A minibinder against an Rrf2 family regulator

The target is an Rrf2 family transcriptional regulator from a Rhodothermales bacterium.

Target sequence: MFSKTFQYGLKASVLLALRPEGEYVKVREMSEQLHIPKSVLAKTLQVLGSAGVIDTLRGPSGGCRWNTASDGLSLVDLAQILEGDFQFQGCLLGLTDCGPEDNCILPEFSPARLQSAMQAVSLRDVAEQCRGRSDYNQTKDS

Starting binder sequence: SLMRRVMRYWRMIQNGEMLTLDQLFDFAELIDEAKRKGYPKEIQDMLDDAFDVQFDIIMGPDSPYRKNQ

Co-folded model of the target and the binder:
Amino acid sequence: MFSKTFQYGLKASVLLALRPEGEYVKVREMSEQLHIPKSVLAKTLQVLGSAGVIDTLRGPSGGCRWNTASDGLSLVDLAQILEGDFQFQGCLLGLTDCGPEDNCILPEFSPARLQSAMQAVSLRDVAEQCRGRSDYNQTKDS
Amino acid sequence: SLMRRVMRYWRMIQNGEMLTLDQLFDFAELIDEAKRKGYPKEIQDMLDDAFDVQFDIIMGPDSPYRKNQ
């Protein structure tokens, strides 16, 4: 199951990816809009910045912005960046008596199939599916 | 006290000192706690402003964590 770190990193990425290209957003604004504590968000943004997923700029007009080169990153890529050692393991149901491959009762949800499905989904795809939803309105709040 | 601890970081930033990453994250946690404890909005804004300045410096284009753009 996905961690809070992954969920928060994905939320932050979507918020930035939906902003107009080149627009910087302050950590305060992101924390308020996403309802994520500043401490957790700052750690998440530091990881994303270090990996080059987002850009940052100092000064009154600065903050965090989406790096469009990151549009093509998959959900697996993001999980690897945020978790450091991400992989699906084990049975979704926790069964221990399954033999090799041919005994799985949920083959569509095998670890390999789940990994492949997440690899096929880009961060841009996720962001565009979120566009216009209440959690990701681009109107600045005050 | 919470106020003493958070103001120590604020003063460091005003004096031009660069926080370590651990200190930056600790400052963020203290800011979250100040918000939970209902500190005046004026104080919360002052702390958030300082945090934003320091965060952008640490993560900015001249940061040791990034190459030139």

All structures and outcomes here come from computation, and none has been measured.

The first mutant carries L21Q, K37A and M59I, and ranks far worse than the starting design, which serves as the reference until a mutant outranks it. In the reference, binder L21 and M59 both rest against target Q46, and M59 also touches target T56 and hydrogen-bonds to it through the backbone. Binder K37 has no steady partner. The mutant cannot be placed reliably on the target. A polar glutamine may be a poor substitute for the leucine, but the three effects cannot be separated here.

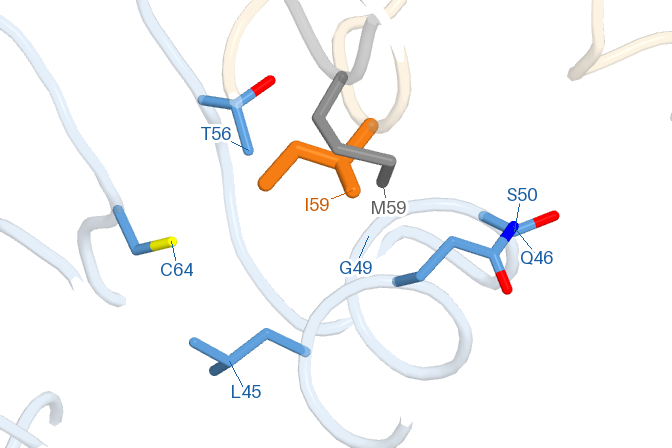
Binder M59I, with the old side chain in gray and the new in orange, among target residues in blue, including L45, Q46 and T56. Each close-up shows one of several predicted models, with close polar atoms joined by dashes; a bond that most other predictions lack is treated as absent in the text.

Combining F51E, F55V and D56I is expected to reduce affinity. The binder's two phenylalanines share target V27 and A42, with F51 also reaching target K38 and F55 reaching L45 and C64. Binder D56 forms a salt bridge with target K26. The mutant's binding mode is uncertain, plausibly because a largely nonpolar patch is offered a carboxylate and a short valine in place of two rings.

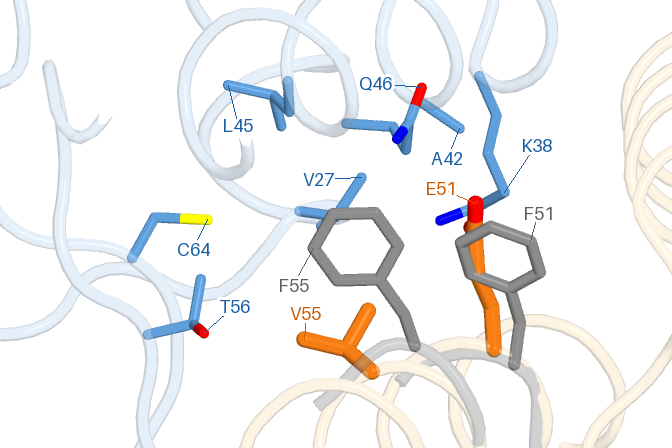
Binder F55V and F51E, laid onto the reference pose, near target V27, K38, A42, L45 and C64.

F55W alone is a predicted loss. Phenylalanine fits against target V27, A42, L45 and C64, whereas tryptophan yields no dependable complex. Both are aromatic, so the trouble probably lies in the size or shape of the indole.

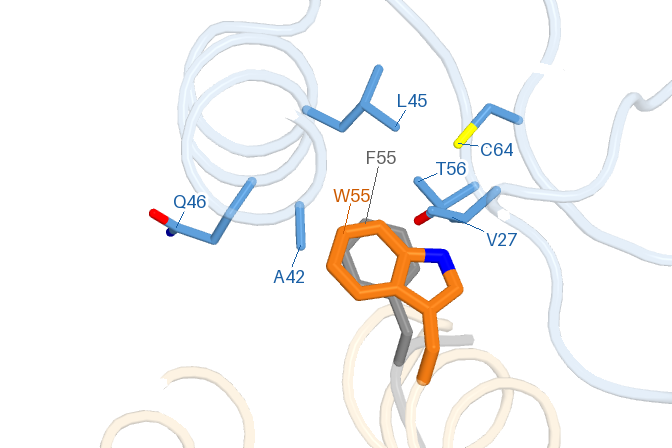
Binder F55W beside target V27, A42, L45 and C64.

The mutant with V6I, A28M and M59I ranks about level with the reference and is not kept. Binder position 6 stays out of the interface. Methionine at 28 retains the alanine's contact with target S39 but not with K38. Isoleucine at 59 exchanges target Q46 for L45 and preserves the hydrogen bond to target T56, as a bond made by the backbone can. Both interface positions appear to accept another nonpolar side chain, at least in this combination.

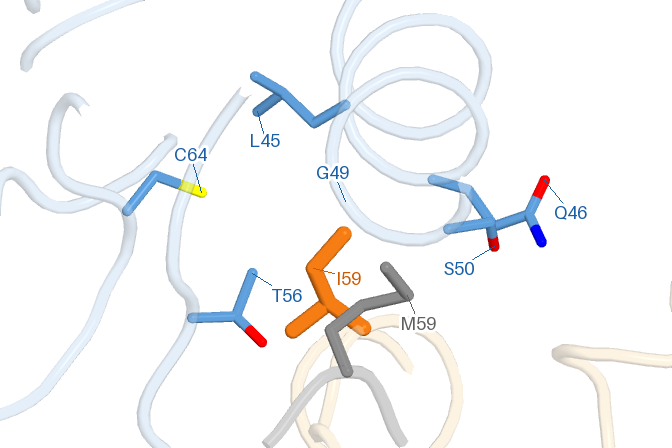
Binder M59I with target L45, Q46 and T56.

With Q14E, A28M and E29Q, the design is expected to be a weaker binder. Position 14 makes no lasting contact in either form, and the methionine lies against target S39 and A42. Binder E29 had paired with target K43 and leaned on S39, but the neutral glutamine loses the salt bridge and only grazes the serine. Since A28M was tolerated in the previous mutant, the lost charge is a reasonable suspect, though it is not tested alone.

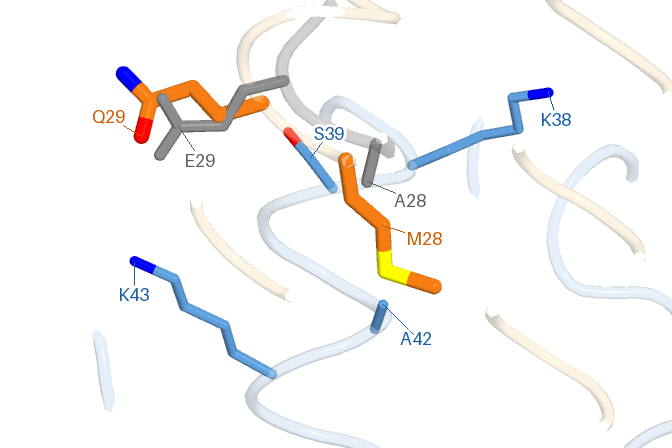
Binder A28M and E29Q facing target K38, S39, A42 and K43.

L21E, F51Q and R66V together bring a large predicted loss. In the reference, binder L21 touches target Q46, F51 covers target V27, K38 and A42, and R66 hydrogen-bonds to the backbone of target G49. No convincing arrangement emerges for the mutant. As in the earlier mutants at positions 21 and 51, nonpolar packing residues become polar, which may account for part of the loss.

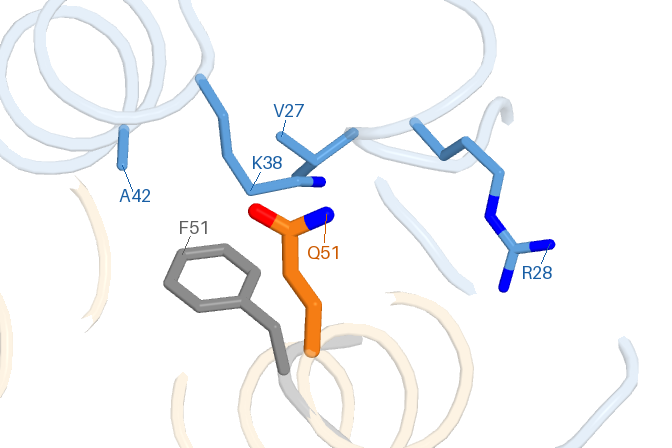
Binder F51Q, laid onto the reference pose, near target V27, R28, K38 and A42.

P61N is expected to enhance affinity, and this mutant becomes the reference. The proline, in the loop after the binder's third helix, only brushes target T56, and the asparagine brushes target T56 and L57. Elsewhere, binder D48 comes near the like-charged target E32. These contacts do not explain the gain, although removing proline's ring may let the loop settle more easily.

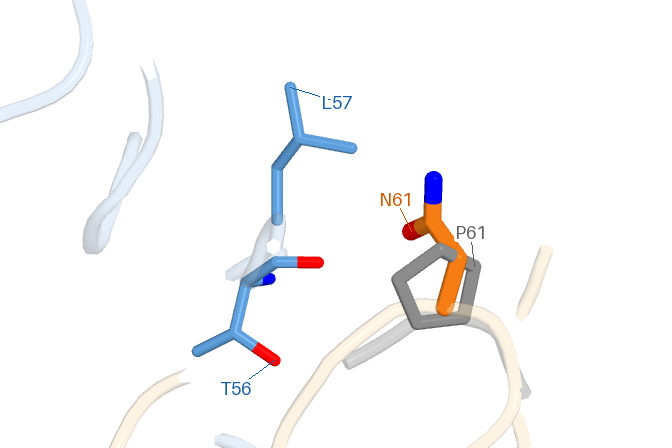
Binder P61N next to target T56 and L57.

F55Y ranks far worse than the new reference. Tyrosine keeps target V27 and A42 and adds a hydrogen bond to the A42 backbone, but gives up target L45 and C64. Binder A28, I31 and D32 also lose their packing against target K38. Accommodating the hydroxyl seems to shift the ring and disturb the neighboring helix, at a cost the new bond does not repay.

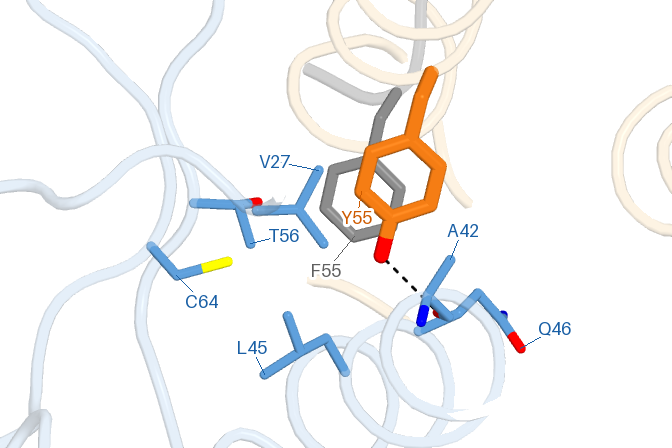
Binder F55Y among target V27, A42, L45 and C64.

K35Q is expected to reduce affinity. Neither lysine nor glutamine at this position in the binder's second helix holds a steady contact with the target, so the contacts leave the result unexplained. A longer-range effect of removing the positive charge is one possibility.

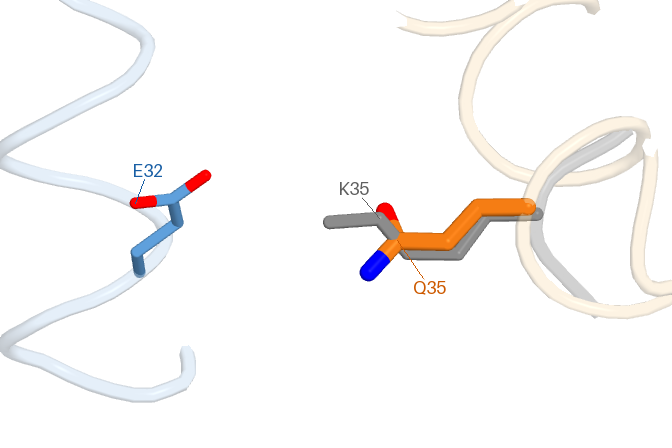
Binder K35Q shown with target E32.

The combination of D56T, I57T and Y65F is a predicted gain, and all three join P61N in the reference. At binder position 56, aspartate had paired with target K26 and touched R58, while threonine sits against the target's strand residues T56 and G63. Threonine at 57 settles against target R58, which isoleucine had only skimmed, and position 65 has no steady contact before or after. Binder D52 gains a hydrogen bond to the backbone of target V27. Against this, binder M59 loses its backbone bond to target T56, and binder D62 its salt bridge to target R58. Compact threonines may let the third helix seat more closely, but no single mutation can take the credit.

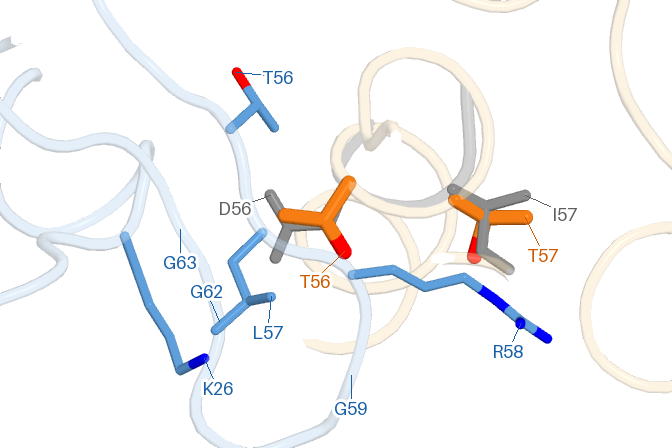
Binder D56T and I57T with target K26, T56, R58 and G63.

D32N is expected to make a much weaker binder. Binder D32 lies against target P37 and K38, and hydrogen-bonds to the backbone of K38 and S39 and to the S39 side chain. These residues begin a target helix, where exposed backbone NH groups and the helix dipole favor a carboxylate. Asparagine has nearly the same shape but gives no trustworthy pose, suggesting that the charge and the paired acceptor oxygens matter.

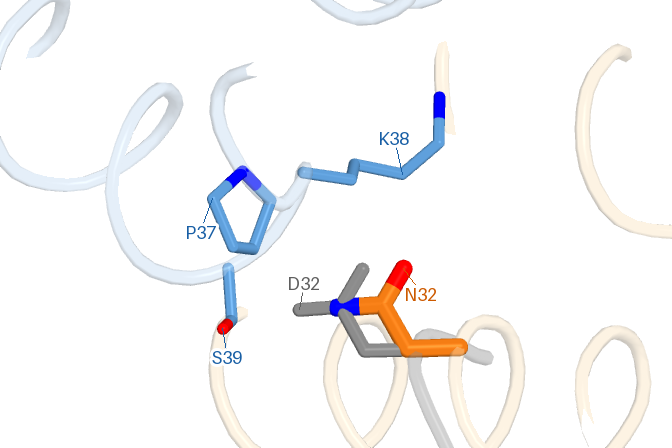
Binder D32N at target P37, K38 and S39.

D52Q produces a large predicted loss. Both side chains touch target K26, but aspartate hydrogen-bonds to the backbone of target V27 and R28, whereas glutamine bonds to the backbone of target G62. V27 and R28 begin another target helix, so binder D52 probably caps it much as D32 caps the other. A longer, neutral amide appears ill suited to that role.

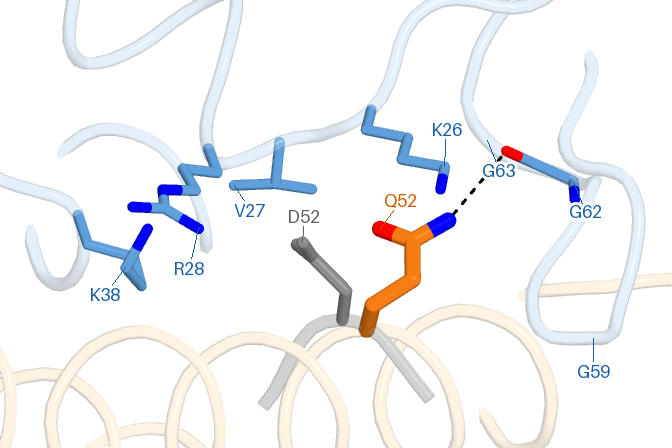
Binder D52Q near target K26, V27, R28 and G62.

F55L is expected to reduce affinity sharply. The phenylalanine spans target V27, A42, L45 and C64, and with leucine the binder finds no well-defined position. Nonpolar character alone is apparently not enough. Taken with tryptophan and tyrosine, this points to a site that matches the size and flat, nonpolar face of a phenyl ring.

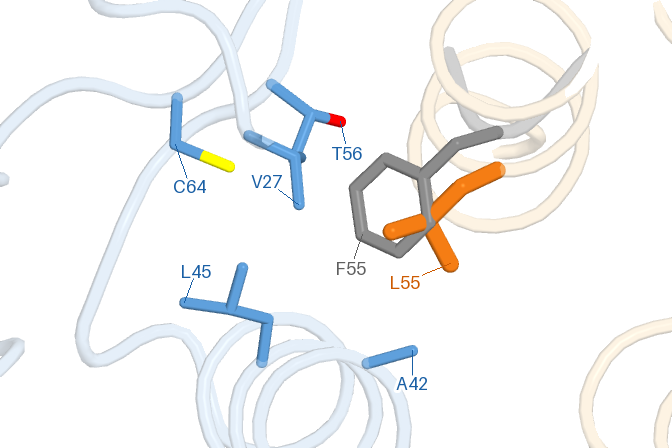
Binder F55L beside target V27, A42, L45 and C64.

A28N ranks far worse. The binder's alanine nestles against target K38 and S39, and the asparagine mutant cannot be docked with confidence. Bulk alone is an unlikely cause, since the larger methionine was tolerated in one earlier combination. More probably, a short polar amide is hard to bury here, while a flexible nonpolar chain can adapt.

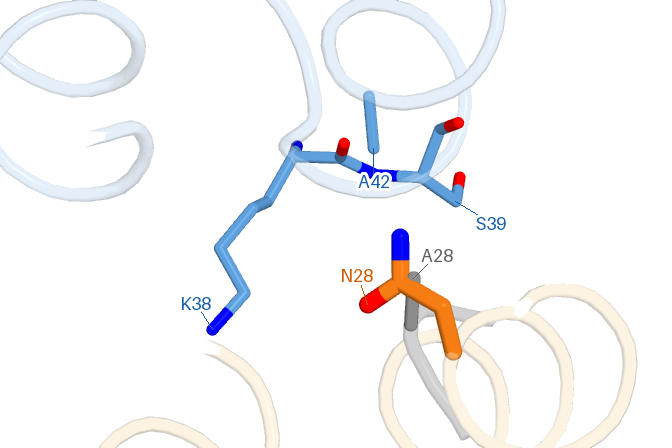
Binder A28N facing target K38, S39 and A42.

The mutant carrying A28V, D45E and D49E is expected to bind much more weakly. Valine keeps the contacts with target K38 and S39, although binder I31 and F51 lose theirs with K38. Target R28 had a hydrogen bond from the backbone of binder D45 and a salt bridge with D49, and both glutamates scarcely reach it. Keeping the charge thus does not preserve the geometry. The longer acids, the branched valine or both may be responsible.

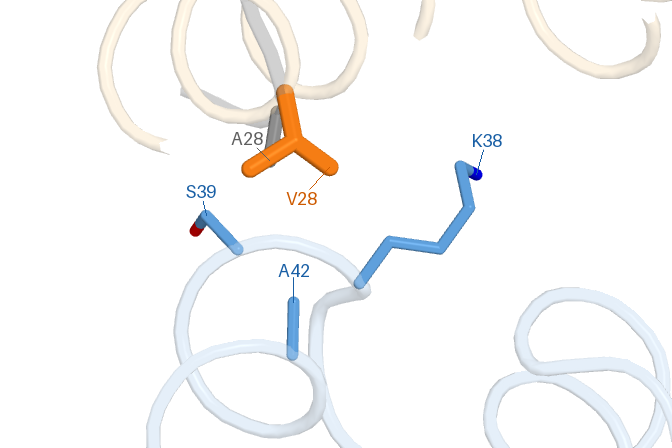
Binder A28V with target K38, S39 and A42.

K41R, F51L and F55Y together rank far worse. Binder K41 has no regular target partner, while F51 and F55 cover the patch around target V27 and A42. The mutant's placement is unresolved. F55Y was already a large predicted loss alone and could suffice here, so little can be concluded about leucine at 51.

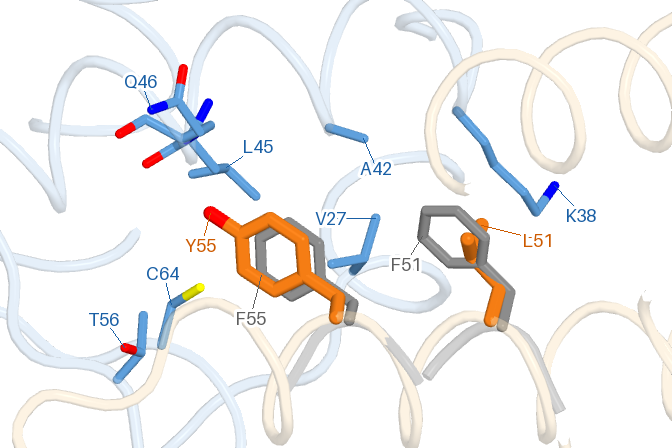
Binder F55Y and F51L among target V27, K38, A42, L45 and C64.

D32E is a large predicted loss. The glutamate still touches target P37 and K38 and bonds to the K38 backbone, but the hydrogen bonds to target S39 disappear. Binder D52 also loses its bond to target V27. Asparagine kept the length and glutamate keeps the charge, so the site seems to need both at once.

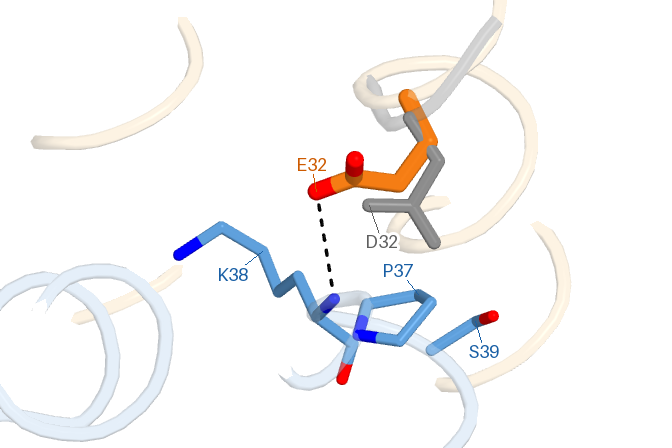
Binder D32E at target P37, K38 and S39.

The best design overall carries D56T, I57T, P61N and Y65F. It ranks far better than the starting design, and its interface is predicted with confidence.

Final binder sequence: SLMRRVMRYWRMIQNGEMLTLDQLFDFAELIDEAKRKGYPKEIQDMLDDAFDVQFTTIMGNDSPFRKNQ

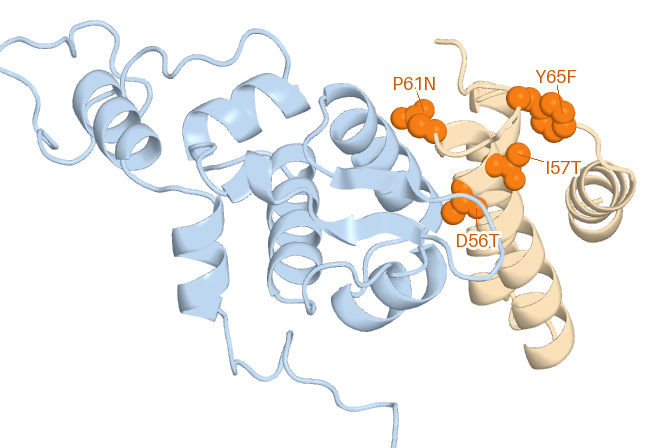
The final complex, with the target in pale blue, the binder in pale orange and side chains that differ from the start as orange spheres.

The predictions favor a binder whose second and third helices present an aromatic center flanked by short acids. Phenylalanine at binder position 55 fits target V27, A42, L45 and C64, and phenylalanine at 51 extends that cover, though it was changed only in combinations. Aspartates at binder positions 32 and 52 meet the backbone at the starts of two target helices, at K38 and S39 and at V27 and R28. Binder position 28 suits alanine, and may tolerate methionine.

Evidence from combined mutations also favors keeping binder L21 and E29, keeping D45 and D49 near target R28, and using threonines at 56 and 57 together with F65. Single mutations favor asparagine over proline at binder position 61 and lysine over glutamine at 35, for reasons the contacts do not reveal. The predictions disfavor a larger, smaller or hydroxylated side chain at 55, an asparagine at 28, and neutral or longer replacements for the two capping aspartates, however conservative such mutations look in sequence.